The target was a Sel1 repeat family protein from Arundo donax.

Target sequence: MYNISLCYNFGEGLAHDPVRAKKWLQLAADCGHKKALYECGIKLCAAGDKVKSLTYLELATRRGETAAAHMRDVIIESLSVANAQRALSDADKWKPRALHPRR

Starting antibody Fv, numbered sequentially along each chain: VH: EVQLLESGGGLVQPGGSLRLSCAASGFDFGSYSMNWVRQAPGKGLEWVSSISGRYATTYYADSLKGRFTISRDNSKNTLYLQMNSLRAEDTAVYYCARLPSVKKAIWGQGTLVTVSS VL: QSVLTQPPSASGTPGQRVTISCTGTSSYGEIILGVSWYQQLPGTAPKLLIYGNDKLASGVPNRFSGSKSGTSASLAISGLRSEDFADYYCGTEYGLRAAYVFGGGTRLEIK

All the structures and outcomes here came from modelling, and none has been checked at the bench.

## VH Y55H

In CDR-H2, VH Tyr55 lay against the target's Arg72 and Ile76. With Y55H, the complex was predicted to be less stable. The mutant could not be placed reliably on the target, but histidine's smaller, more polar ring may have covered those side chains less well.

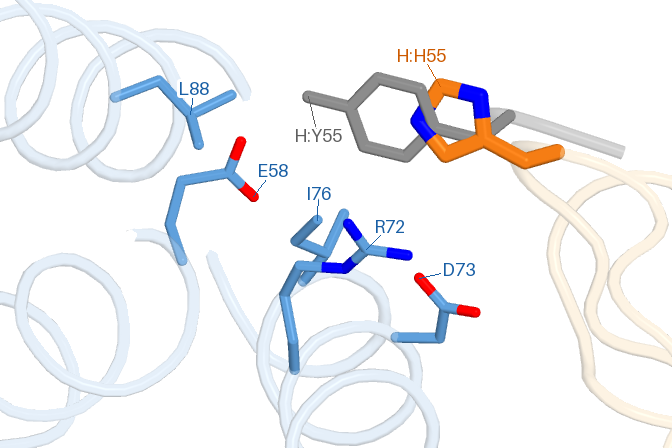
VH Y55H near target Arg72 and Ile76, with the old side chain gray, the new one orange and target residues blue. Only one of the repeated predictions is pictured each time, with dashes for its possible hydrogen bonds; some don't hold up in repeat predictions, and the text doesn't count them.

## VH Y55L and VL Y94Q

This mutant replaced the same tyrosine along with VL Tyr94 in CDR-L3, whose backbone hydrogen-bonded to target His70. By the model's reckoning, it bound more weakly than the working design, still the starting antibody. No dependable pose emerged. Leucine kept hydrophobic character but gave up the flat ring, a possible cost that could not be separated from the VL swap.

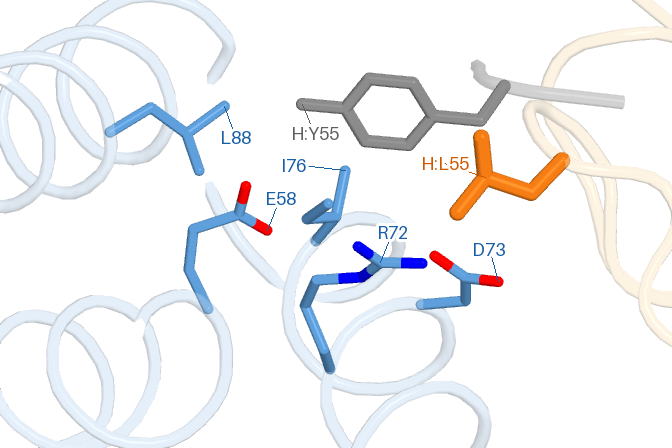
VH Y55L beside target Arg72 and Ile76.

## VH S33Q/Y55F

VH Ser33 in CDR-H1 hydrogen-bonded to target Glu77 through both backbone and side chain, while VH Tyr55 covered Arg72 and Ile76. Once S33Q/Y55F was introduced, the predicted interaction weakened and the pose became uncertain. Glutamine may have been too long to reproduce serine's bond, or the tyrosine hydroxyl may have mattered.

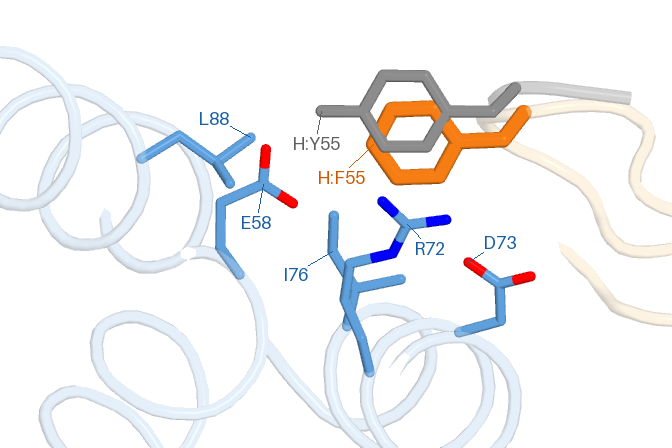
VH Y55F with target Arg72, Asp73 and Ile76.

## VH S52V/Y55P

Here the swap at VH Tyr55 was paired with one at VH Ser52, which touched and hydrogen-bonded to target Asp73. S52V/Y55P made computed binding weaker, with no trustworthy pose. Valine has no hydroxyl to offer a carboxylate, and proline could have distorted CDR-H2 besides removing the aromatic ring.

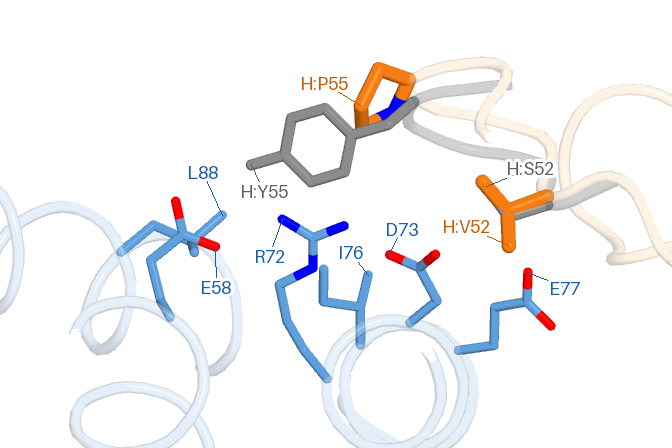
VH S52V/Y55P laid onto the earlier design's pose, near target Arg72, Asp73 and Ile76.

## VH S33R/Y59F and VL A99P

VH Ser33 held target Glu77. VH Tyr59 rested on His70 and hydrogen-bonded to Asp73 and the Ala69 backbone, and the backbone of VL Ala99 bonded to His70. After these swaps, the complex was expected to form less readily. Its geometry was unresolved, but phenylalanine lacks a hydroxyl and proline a backbone NH, so several polar links were probably at risk together.

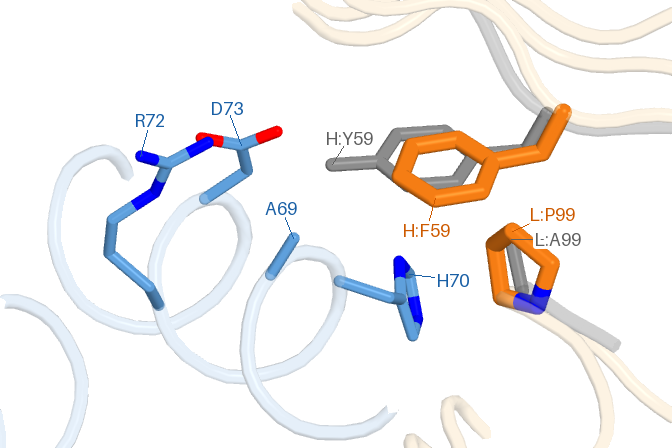
VH Y59F and VL A99P laid onto the earlier design's pose, around target Ala69, His70 and Asp73.

## VH S31Y/G53Y and VL Y94T

VH Ser31 only grazed target Glu77, whereas VH Gly53 bonded to it through the backbone, as VL Tyr94 did to His70. The model indicated impaired binding and gave no convincing placement. A tyrosine replacing glycine might have crowded the approach to Glu77, though any of the swaps could have contributed.

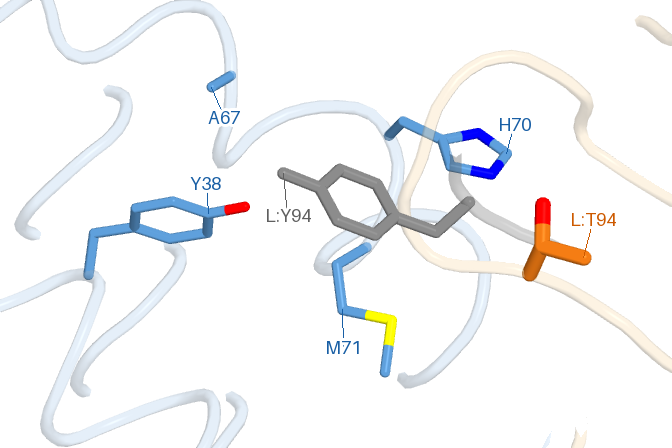
VL Y94T near target His70 and Met71.

## VH G53E/Y55G

These swaps replaced VH Gly53, bonded to target Glu77, and VH Tyr55, lying over Arg72 and Ile76. The resulting complex was computed to be less stable. With no reliable pose, I could only infer that an added carboxylate was unwelcome near Asp73 and Glu77, or that the tyrosine's packing was missed.

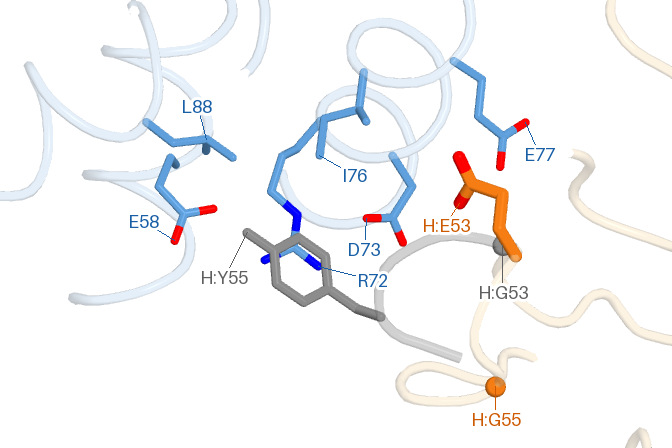
VH G53E/Y55G laid onto the earlier design's pose, with target Arg72, Asp73, Ile76 and Glu77.

## VH S52H/Y55K and VL Y94H

The old residues met target Asp73 (VH Ser52), Arg72 and Ile76 (VH Tyr55), and His70 (VL Tyr94). The model judged this mutant a weaker binder than the working design and did not settle on a pose. Histidine may have been too bulky for the serine's place, and lysine would have brought positive charge close to Arg72.

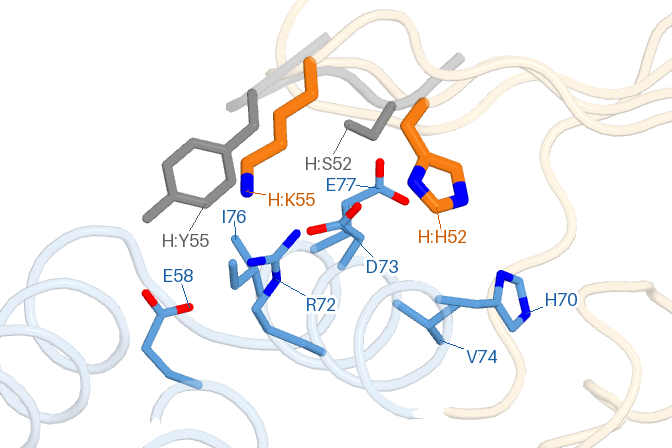
VH S52H/Y55K beside target Arg72, Asp73 and Ile76.

## VH S52T/T57Q and VL A99W

VH Ser52 bonded to target Asp73, VH Thr57 brushed Arg72 and Asp73, and the VL Ala99 backbone bonded to His70. With all three replaced, the modelled interaction weakened, leaving no dependable structure. Threonine retained a hydroxyl at VH 52, but its extra methyl or either larger replacement could have spoiled a close fit.

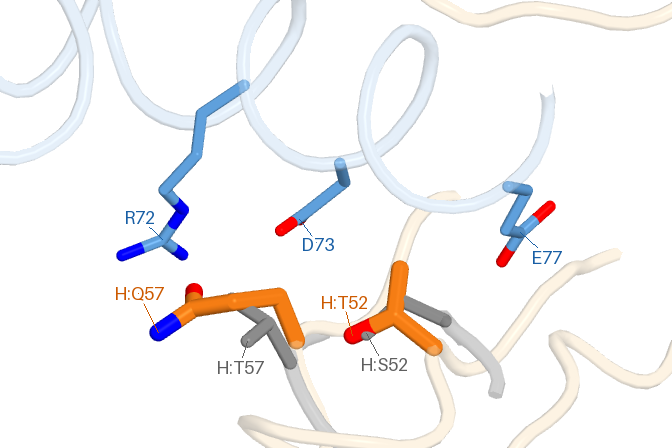
VH S52T/T57Q near target Arg72 and Asp73.

## VL I32G

In CDR-L1, VL Ile32 sat against the target's Ile42 and Met71. I32G made predicted binding weaker, and the antibody's position became uncertain. Glycine presumably left this hydrophobic patch uncovered, and may also have loosened the loop.

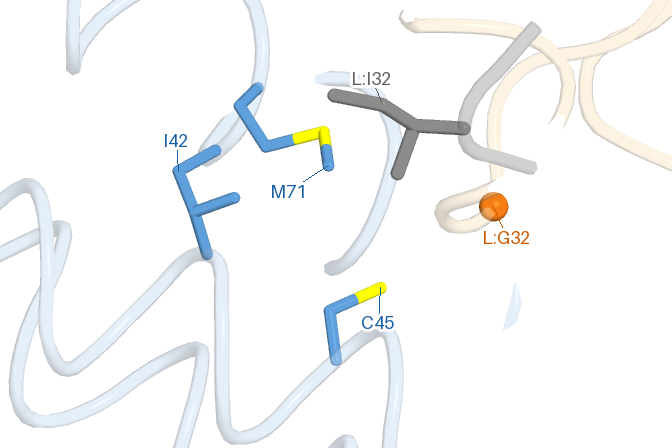
VL I32G with target Ile42, Cys45 and Met71.

## VH S52R/G53R/Y59R

VH Ser52 and Tyr59 both bonded to target Asp73, Tyr59 also engaged Ala69 and His70, and VH Gly53 bonded to Glu77. With arginine at all three positions, the complex was predicted to form less readily. No credible pose was found. Although the charges complemented Asp73 and Glu77, such long side chains probably could not reproduce the close hydrogen bonding.

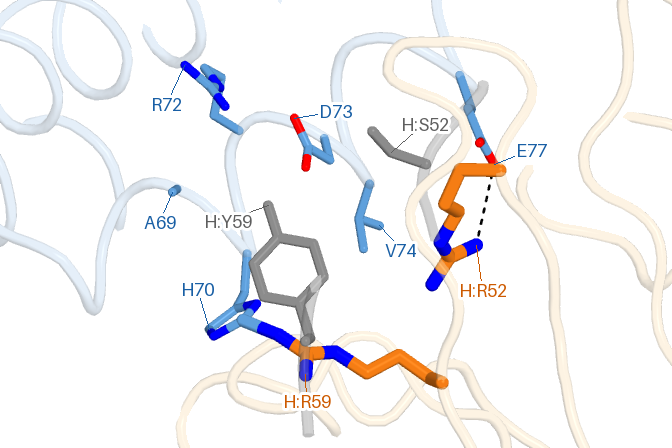
VH S52R and Y59R around target Ala69, His70, Asp73 and Glu77.

## VH R54Y

VH Arg54 in CDR-H2 leaned on the target's Ile76 and Leu88. For R54Y, the model reported improved binding, and this became the working design. VH Tyr54 touched the same residues, and neighbouring VH Tyr55 gained a hydrogen bond to target Glu58. An aromatic ring likely suited that hydrophobic surface better than a charged side chain, and may have helped position its neighbour.

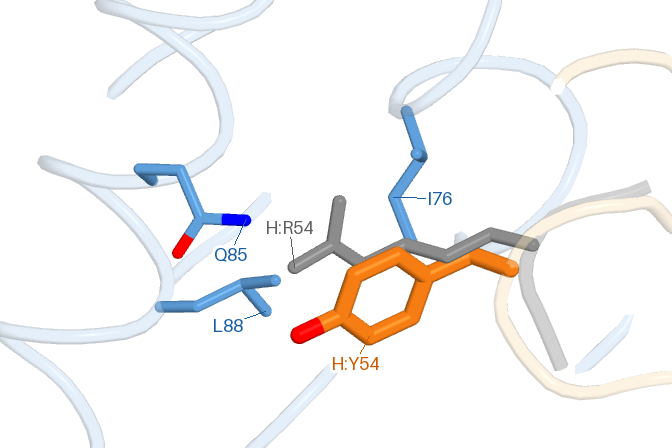
VH R54Y beside target Ile76, Gln85 and Leu88.

## VL L33F/Y94S/A98P

In the working design, VL Leu33 of CDR-L1 touched target Val74. In CDR-L3, VL Tyr94 no longer held a steady contact and VL Ala98 just brushed His70. With these swaps, the complex was expected to be more stable, and all were carried forward.

VL Phe33 spread across target Met71, Val74 and Ile75, VL Ser94 restored the backbone bond to His70, and VL Pro98 made no lasting contact. Broader hydrophobic coverage and a better-positioned CDR-L3 were both plausible explanations, but no swap was tested alone.

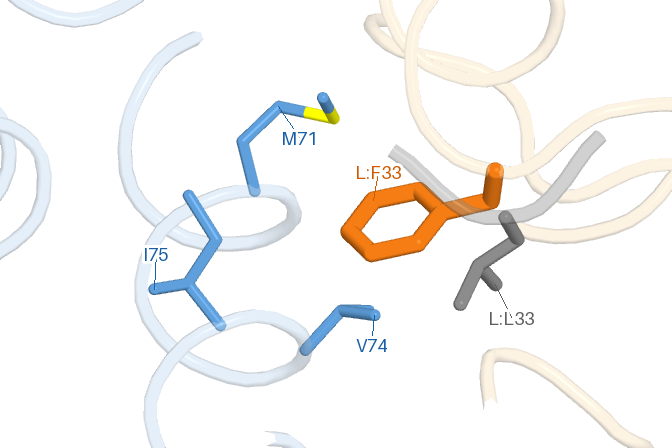
VL L33F with target Met71, Val74 and Ile75, the old binder laid onto the new pose.

## VH S33I

VH Ser33 still held target Glu77 by backbone and side chain. By the model's estimate, S33I bound about as well as the working design, so serine stayed. Isoleucine kept the backbone bond and nestled against Asp73, Val74 and Glu77, and VH Tyr32 gained contact with Glu77. However, the serine's side-chain bond and the VH Gly53 bond to Glu77 disappeared. The added packing seemed to roughly offset the lost hydrogen bonding.

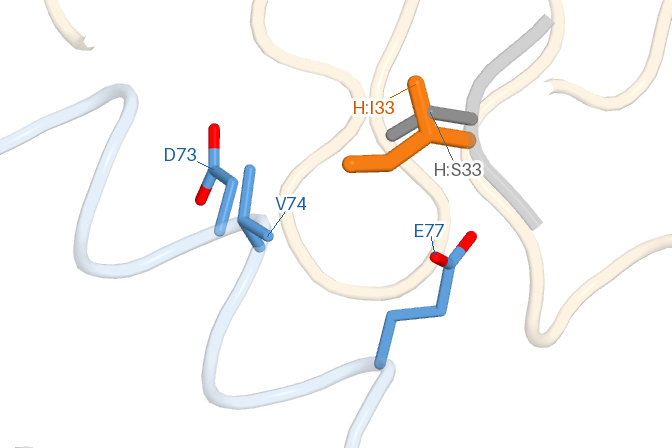
VH S33I against target Asp73, Val74 and Glu77.

## VL G34D/G95L

VL Gly34 in CDR-L1 had no consistent target contact, and VL Gly95 in CDR-L3 only skimmed Tyr38, Ala67, His70 and Met71. Once G34D/G95L was introduced, the predicted interaction strengthened, and both swaps were kept.

VL Leu95 settled against target Met71, VL Asp34 still had no steady partner, and VL Ile32 lost a contact it had by then with Cys45. Leucine may have filled space beside the methionine, though an indirect effect of the aspartate could not be excluded.

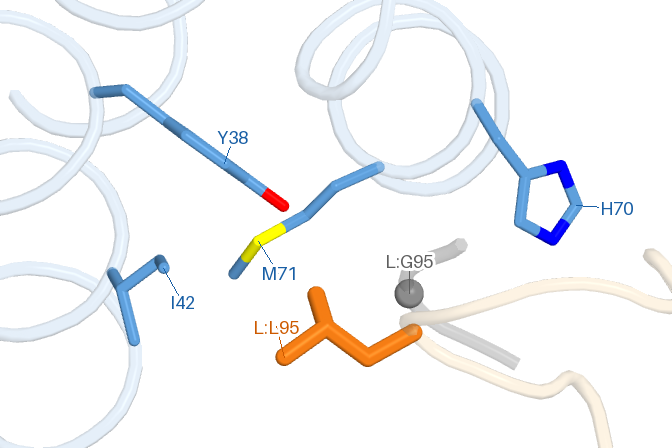
VL G95L near target Tyr38, Ile42, His70 and Met71.

## What the predictions favored

The best design combined VH R54Y with VL L33F/G34D/Y94S/G95L/A98P. Its predicted binding was far better than the starting antibody's, although the modelled interface was only moderately certain.

Final sequence: VH: EVQLLESGGGLVQPGGSLRLSCAASGFDFGSYSMNWVRQAPGKGLEWVSSISGYYATTYYADSLKGRFTISRDNSKNTLYLQMNSLRAEDTAVYYCARLPSVKKAIWGQGTLVTVSS VL: QSVLTQPPSASGTPGQRVTISCTGTSSYGEIIFDVSWYQQLPGTAPKLLIYGNDKLASGVPNRFSGSKSGTSASLAISGLRSEDFADYYCGTESLLRPAYVFGGGTRLEIK

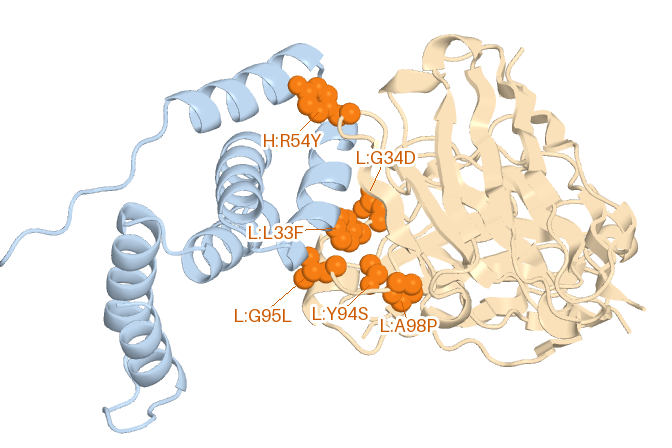
The whole final complex, with the target pale blue, the binder pale orange and the side chains that differ from the start as orange spheres.

The predictions favored polar partners along the target helix carrying His70, Asp73 and Glu77. VH Ser52, Thr57 and Tyr59 hydrogen-bonded to Asp73, while VH Ser33, Gly53 and Lys103 held Glu77. His70 was engaged by VH Tyr59 and the backbones of VL Ser94 and Ala99.

Around these bonds, the model preferred aromatic and hydrophobic side chains. VH Tyr54 covered target Ile76 and Leu88, and VH Tyr55 lay over Arg72 and Ile76 while bonding to Glu58. VL Phe33 and Leu95 met Met71, with Phe33 also on Val74, and VL Tyr28 covered Ile42.

The clearest things to avoid were histidine at VH 55 and glycine at VL 32, each unfavorable on its own. Every mutant that replaced VH Ser52, Gly53, Tyr55 or Tyr59, or VL Ala99, was predicted to bind worse, though nearly all carried several swaps. VH 33 tolerated isoleucine without benefit. Overall, the predictions favored preserving the hydrogen-bonding core and adding hydrophobic coverage around it, rather than crowding it with long, charged side chains.